The target is a fibronectin type III-like domain-containing protein from Bacillaceae.

Target sequence: MYPFGFGLSYTSFNFENLAVNSPEVTKESLVTISIDVSNTGLRAGEEVVQLYISDVVASRVRPVKELKGFKKINLQPGERQTVTFEIDINSLGFYNEAMEYIIEPGLFKVFIGSNSQEGIEGEFRVVEK

Starting minibinder sequence: QNEGRLSEEEMDRILEYLRQMYEEWIRNRSMSRAEFMNEVYSYLMQMRRENGIPYSYVRELMRRFVEMMKALQ

This is the structural model for those sequences.
Amino acid sequence: MYPFGFGLSYTSFNFENLAVNSPEVTKESLVTISIDVSNTGLRAGEEVVQLYISDVVASRVRPVKELKGFKKINLQPGERQTVTFEIDINSLGFYNEAMEYIIEPGLFKVFIGSNSQEGIEGEFRVVEK
Amino acid sequence: QNEGRLSEEEMDRILEYLRQMYEEWIRNRSMSRAEFMNEVYSYLMQMRRENGIPYSYVRELMRRFVEMMKALQ
Repeated sequence: MYPFGFGLSYTSFNFENLAVNSPEVTKESLVTISIDVSNTGLRAGEEVVQLYISDVVASRVRPVKELKGFKKINLQPGERQTVTFEIDINSLGFYNEAMEYIIEPGLFKVFIGSNSQEGIEGEFRVVEK
Repeated sequence: QNEGRLSEEEMDRILEYLRQMYEEWIRNRSMSRAEFMNEVYSYLMQMRRENGIPYSYVRELMRRFVEMMKALQ
């Protein structure tokens, strides 16, 4: 069965209160990112909550925004749920021309929404030890 | 019960496939070395997600692959 395929379910969802557990993290740590999702419509519905992360410093050759997680939730009318993602900072790196895996220090943008275009933003900074 | 695991034999088979990708890349030169490395990384990341394999395996495979590429230069 395939109840989605309609980016719009029969109800509406609101995203708010994006929170990052620390504004600064090192490459050896985890970052915890959360968001509140509410069903603001009149019917029960399902939402696929998508997390994207991008490295703001444009030294990479790869796309700037990458899907790093998603969670499917079901909400009754008026119901609110907090969705949490844990991201290993070590997974945010890339390979350079010297074939070294590096994690660039600097600002990273977080985006959580129903797709890559609709959602809310947050940020955190990867710092050197 | 647990996440997927890779035996050393399976690791070797994956490495052999990566070596073939490297030989094709060298022959074609269709992208930069950084672009190629990140394509391989993306392939392994997709493979691990599809098979429920811990990220640590991708890290080890990439480490071995880089060693192999350096030895072939």

All structures and outcomes here are computed predictions, unconfirmed by experiment.

Is the binder worse than the starting design after changing N to G at position 38?

Prediction: Yes, it binds worse. In the binder's second helix, N38 rests against the target's R62 and Y95 and hydrogen bonds to the Y95 backbone. The variant cannot be placed reliably on the target, but glycine has no side chain to supply these contacts, which probably accounts for the loss.

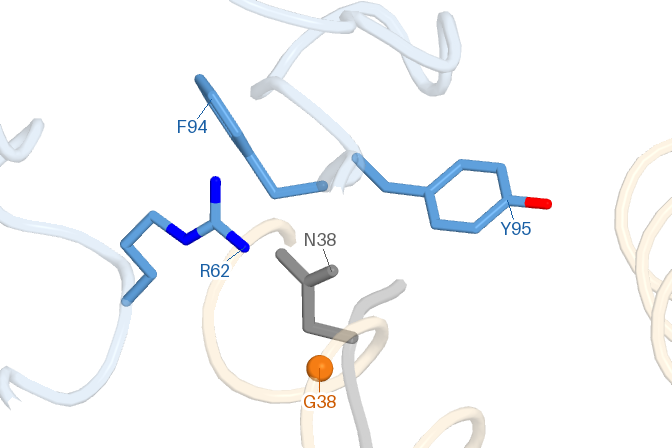
N to G at position 38 near target R62, F94 and Y95, with the old side chain gray, the new one orange and target residues blue. In every panel, a dashed line is a polar contact in that particular model; the discussion ignores those that don't recur across predictions.

Is the effect of M to L at position 37 on affinity positive, negative or null?

Prediction: Positive. Leucine touches the same target residues as methionine, Y95 and M99, while the binder's V66 loses its contact with M99, so the contacts do not explain the gain. This variant becomes the parent, the best design so far, on which further changes are made.

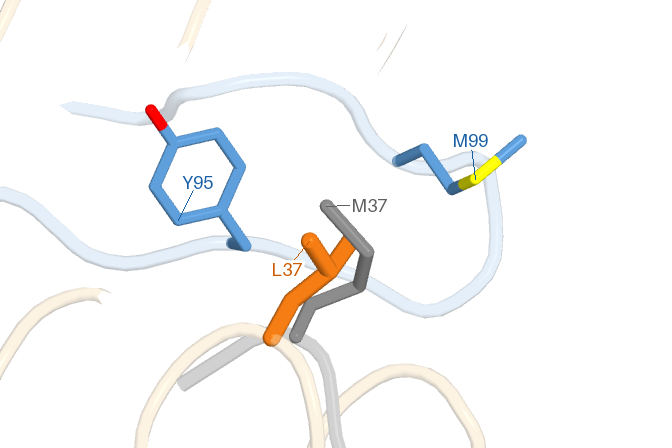
M to L at position 37, beside target Y95 and M99.

What is the expected affinity change for N to W at position 38?

Prediction: A decrease. Tryptophan reaches the target's R62, P63 and F94 but gives up asparagine's hydrogen bond to the Y95 backbone. The binder shifts, and although new contacts form, its S32 loses a hydrogen bond to target E97 and its Y41 leaves Y95. Since both a smaller and a larger residue fare worse, asparagine's particular fit seems to matter.

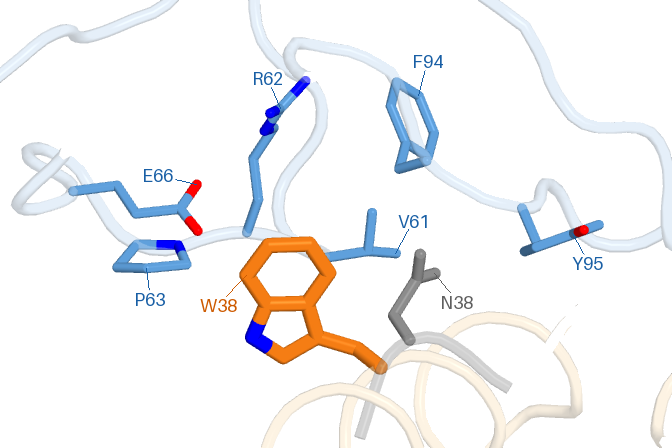
N to W at position 38, with target R62, P63, F94 and Y95.

Does Y to Q at position 55 reduce how well the binder holds the target?

Prediction: Yes, the hold is reduced. From the binder's third helix, Y55 lies against target N90 and S91, hydrogen bonding to both the side chain and backbone of N90. Glutamine only grazes S91, and the binder's Y41 loses its hydrogen bonds to target S91 and Y101. A polar group alone apparently cannot replace tyrosine's reach and broad ring.

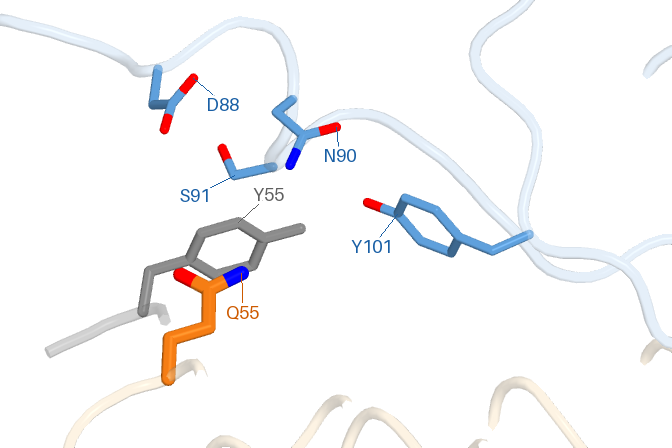
Y to Q at position 55, near target D88, N90, S91 and Y101.

With R to L at position 33 and L to Y at position 37, is the variant a worse binder than the parent?

Prediction: Yes, it binds far worse. In the parent, R33 hydrogen bonds to the backbone of target E97 and joins L37 against target M99. No dependable bound structure emerges for the variant. Losing that bond or crowding position 37 could be responsible, but the pair does not separate these effects.

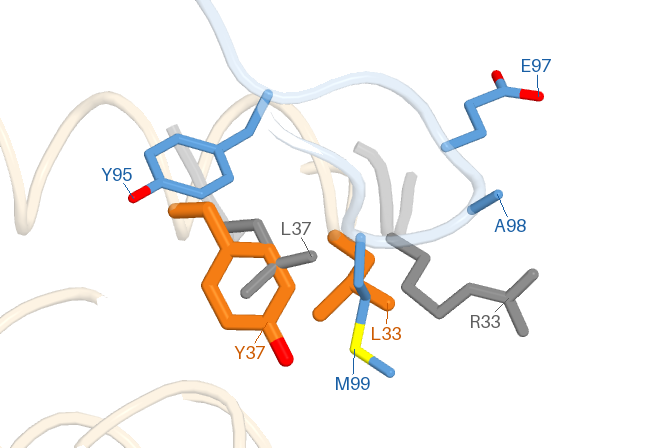
R to L at position 33 and L to Y at position 37, with target Y95, E97 and M99.

Does A to L at position 34 have a positive, negative or null effect on affinity?

Prediction: Strongly negative. The binder's A34 nestles against target N96 and E97, and its backbone hydrogen bonds to E97. With leucine, the binder's placement is uncertain. Such a close backbone approach probably leaves little room for a larger side chain.

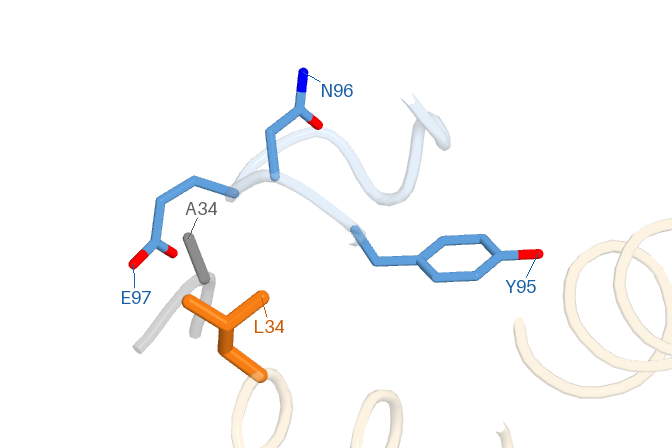
A to L at position 34, beside target Y95, N96 and E97.

How is affinity expected to respond to K to F at position 70?

Prediction: It falls. Lysine and phenylalanine both lean on target M99 from the third helix, so the contacts offer no clear reason. Lysine's long carbon chain can already provide a nonpolar surface, and an aromatic ring need not improve on it.

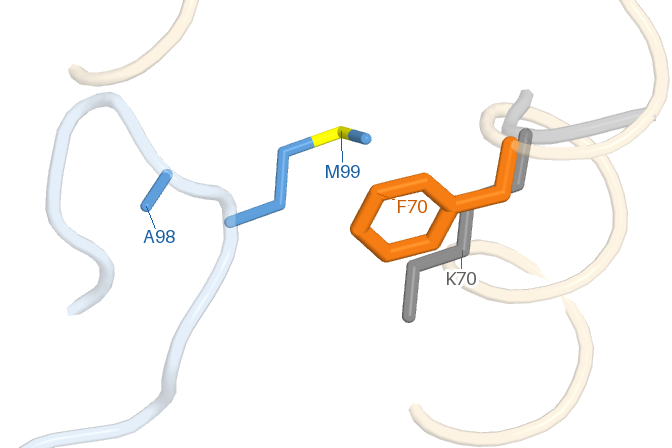
K to F at position 70, near target A98 and M99.

Does R to P at position 33 loosen the binder's hold?

Prediction: Yes, the hold weakens. Arginine's hydrogen bond to the target's E97 backbone and its contact with M99 disappear, and proline makes no lasting contact in their place. The binder's neighbouring A34 also loses its backbone bond to E97, so the change reaches beyond one residue.

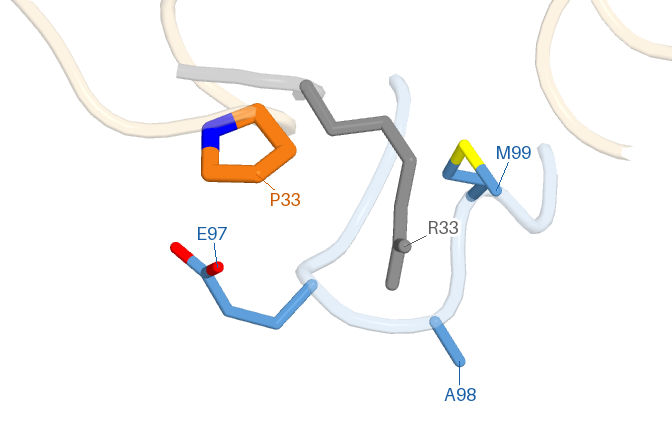
R to P at position 33, with target E97, A98 and M99.

Does the variant with R to Y at position 33 bind worse than the parent?

Prediction: Yes, it binds worse. Tyrosine merely brushes target E97 and M99. The binder's A34 again loses its bond to E97, and its M69 comes away from M99. Arginine's flexible stem and hydrogen-bonding tip seem to suit this target loop better than a rigid ring does.

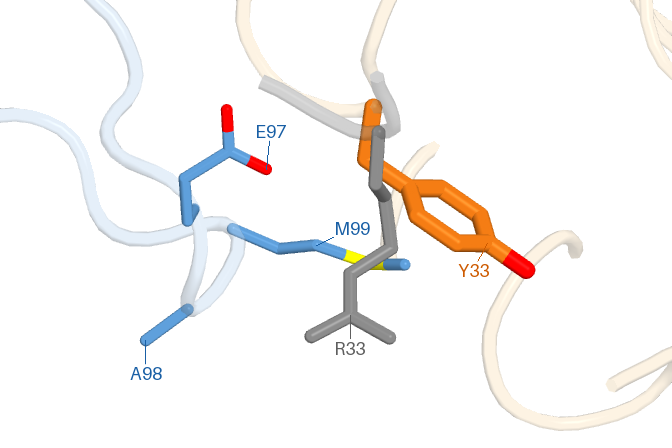
R to Y at position 33, beside target E97, A98 and M99.

Is A to H at position 34 positive, negative or neutral for affinity?

Prediction: Negative, by a wide margin. Histidine still touches target N96 and E97, but two hydrogen bonds to E97 vanish, one from the backbone at position 34 and one from the binder's S32. As with leucine, extra bulk probably keeps the helix from settling close.

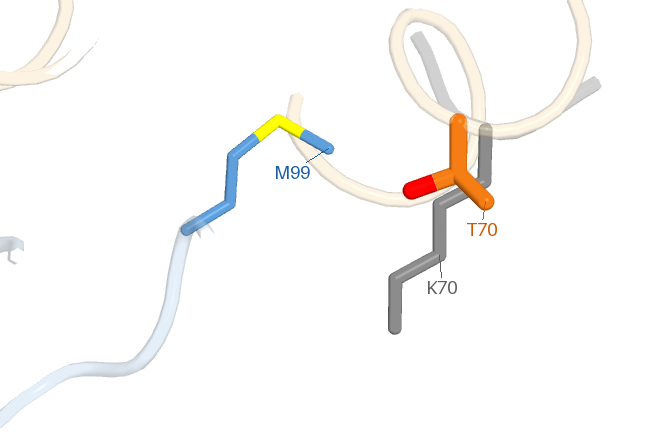
A to H is not the change drawn here; this close-up shows K to T at position 70 beside target M99.

What affinity change should we expect from K to T at position 70, a variant that precedes the histidine one in the order of testing?

Prediction: A decrease. Threonine scarcely reaches target M99, against which lysine rests. Its shortness may contribute, though phenylalanine keeps that contact and also fares worse, so reach cannot be the whole explanation.

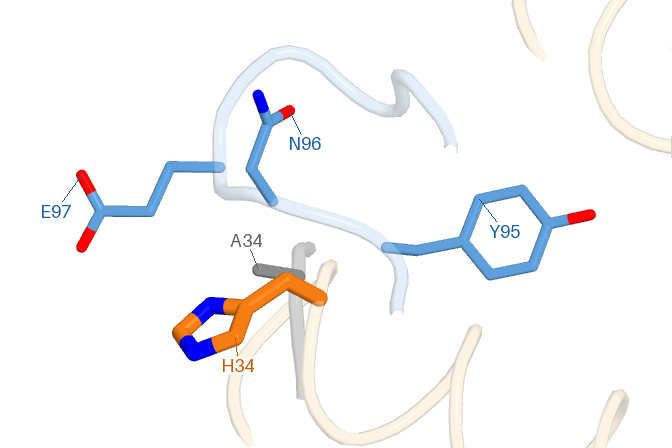
For comparison, A to H at position 34, near target Y95, N96 and E97.

Does M to Y at position 62 weaken the binder's grip on the target?

Prediction: Yes, greatly. The binder's M62 extends from the third helix to meet target Y95, and the variant has no trustworthy bound arrangement. Flexible methionine may fit a space beside Y95 that cannot take a stiff ring with a polar tip.

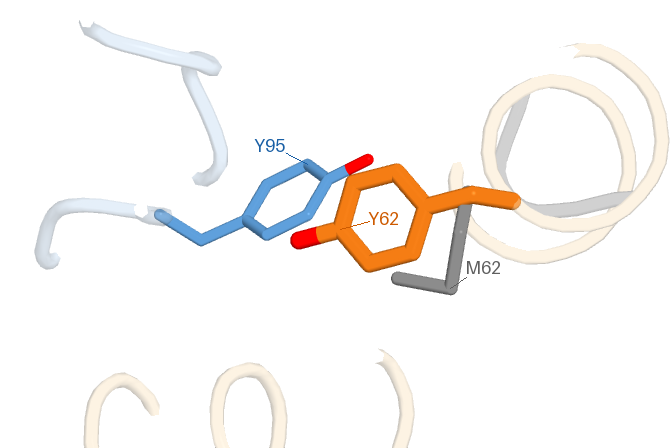
M to Y at position 62 beside target Y95, with the variant overlaid on the parent's pose.

Is the binder worse than its parent after R to Y at position 59?

Prediction: Yes, it binds worse. R59, in the binder's third helix, hydrogen bonds to target N90, whereas tyrosine finds no consistent partner. Together with the result at position 55, this suggests that bonds to N90 are worth keeping.

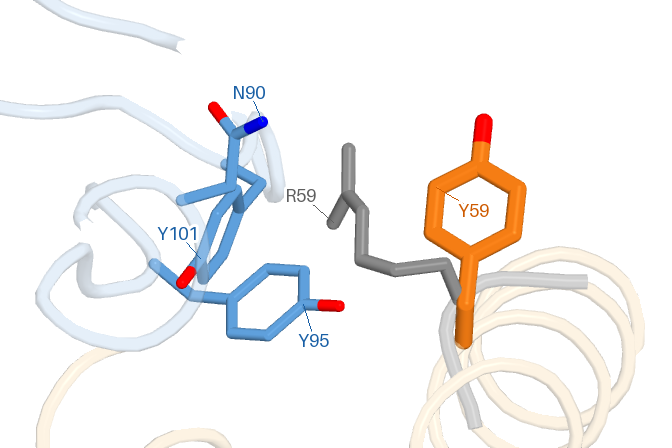
R to Y at position 59, with target N90, Y95 and Y101.

Is the effect of A to P at position 34 positive, negative or null?

Prediction: Negative. Proline still meets target E97 but no longer N96, and the hydrogen bonds to E97 from binder positions 32 and 34 are lost. Proline has no backbone amide hydrogen to donate, so being compact is probably not enough here.

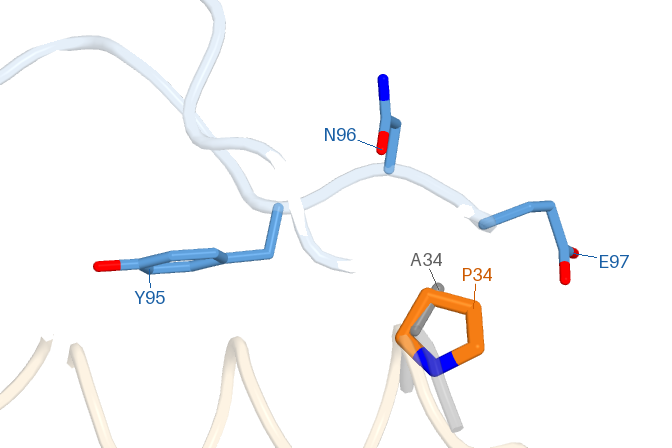
A to P at position 34, beside target Y95, N96 and E97.

What is the expected affinity change when R to P at position 33 is paired with A to G at position 34?

Prediction: None to speak of, and the parent stays. Proline only skims target E97, and glycine lacks alanine's packing, yet the backbone hydrogen bond from position 34 to E97 survives. Proline alone loses that bond and fares worse, so glycine appears to compensate, perhaps by letting the backbone adjust.

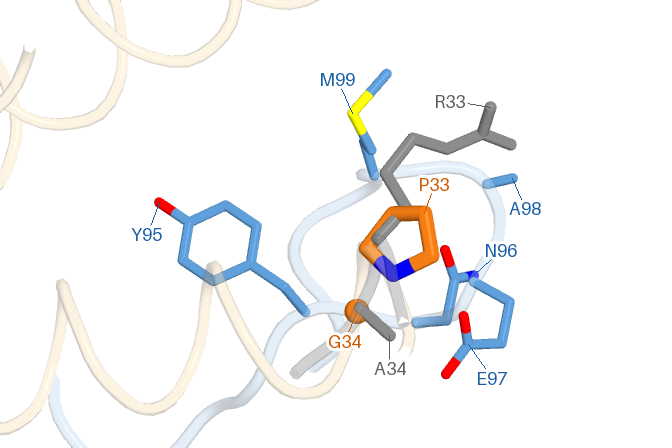
R to P at position 33 and A to G at position 34, near target N96, E97 and M99.

Does R to I at position 49 reduce the binder's hold on the target?

Prediction: No, the hold becomes firmer. Arginine, in the second helix, makes only glancing contact with target L67. Isoleucine lies along L67, K68, G69 and F70, and its branched, nonpolar side chain probably fits this strand's surface more snugly. This variant becomes the parent, carrying L37 and I49.

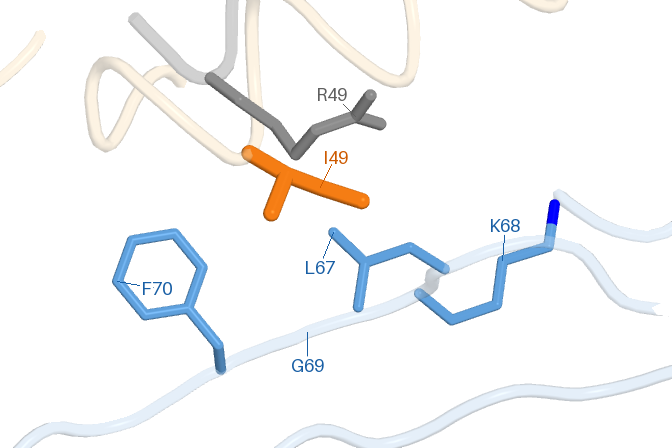
R to I at position 49, with target L67, K68, G69 and F70.

Does E to M at position 50 make a worse binder than this parent?

Prediction: No, it binds about the same. A faint contact with target F70 gives way to a faint one with L67. This position seems too peripheral for a nonpolar side chain to add much, and the change is not kept.

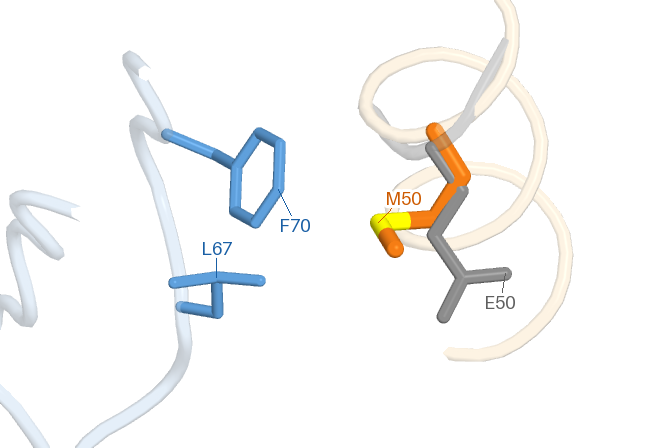
E to M at position 50, near target L67 and F70.

Is the joint effect of S to R at position 42 and M to Y at position 45 positive, negative or null?

Prediction: Positive. Where methionine hardly meets target K68 and S91, tyrosine presses against both and hydrogen bonds to the K68 backbone. Arginine gives up serine's hydrogen bond to target E66 for a light touch, and the binder's Y41 stops packing against target Y101. The contacts point toward tyrosine, but neither change is tested alone, so the credit belongs to the pair. Both are kept.

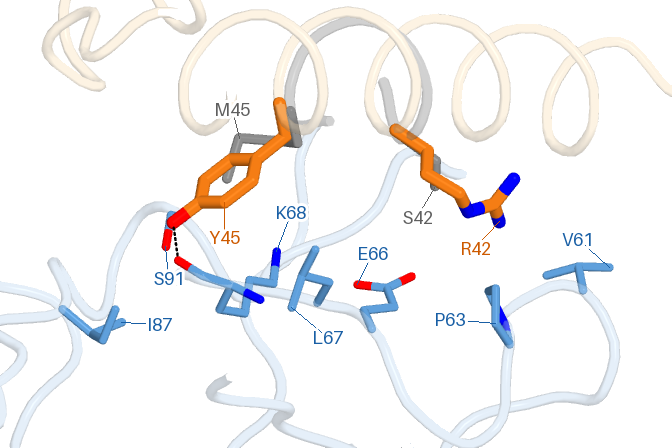
S to R at position 42 and M to Y at position 45, with target E66, K68 and S91.

The best design overall carries L37, R42, Y45 and I49. It is predicted to bind far better than the starting design, through a confidently modelled interface.

Final sequence: QNEGRLSEEEMDRILEYLRQMYEEWIRNRSMSRAEFLNEVYRYLYQMRIENGIPYSYVRELMRRFVEMMKALQ

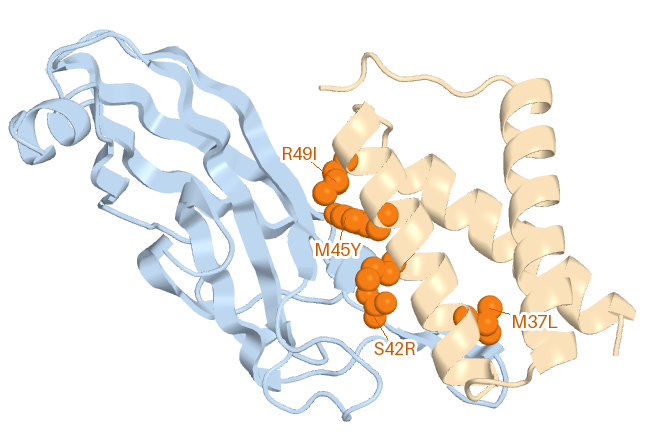
The final complex, with the target pale blue, the binder pale orange and side chains that differ from the start as orange spheres.

What, then, does this target want from a binder? Around target Y95 through M99, the predictions favor arginine at binder position 33, a small residue with a free backbone amide at 34, leucine at 37 and asparagine at 38, supported by methionine at 62 and lysine at 70. Near target N90 and S91, they favor keeping the hydrogen-bonding tyrosines at 41 and 55, along with arginine at 59. Along the target strand from L67 to F70, they favor nonpolar isoleucine at 49 and tyrosine at 45, the latter tested only with arginine at 42.

They disfavor bulk or proline at 34, aromatic replacements at 33, 38, 59, 62 and 70, and shorter side chains that surrender contacts at 38, 55 and 70. Overall, the predictions favor preserving the close fit around target E97 while adding packing along the strand that begins near target L67.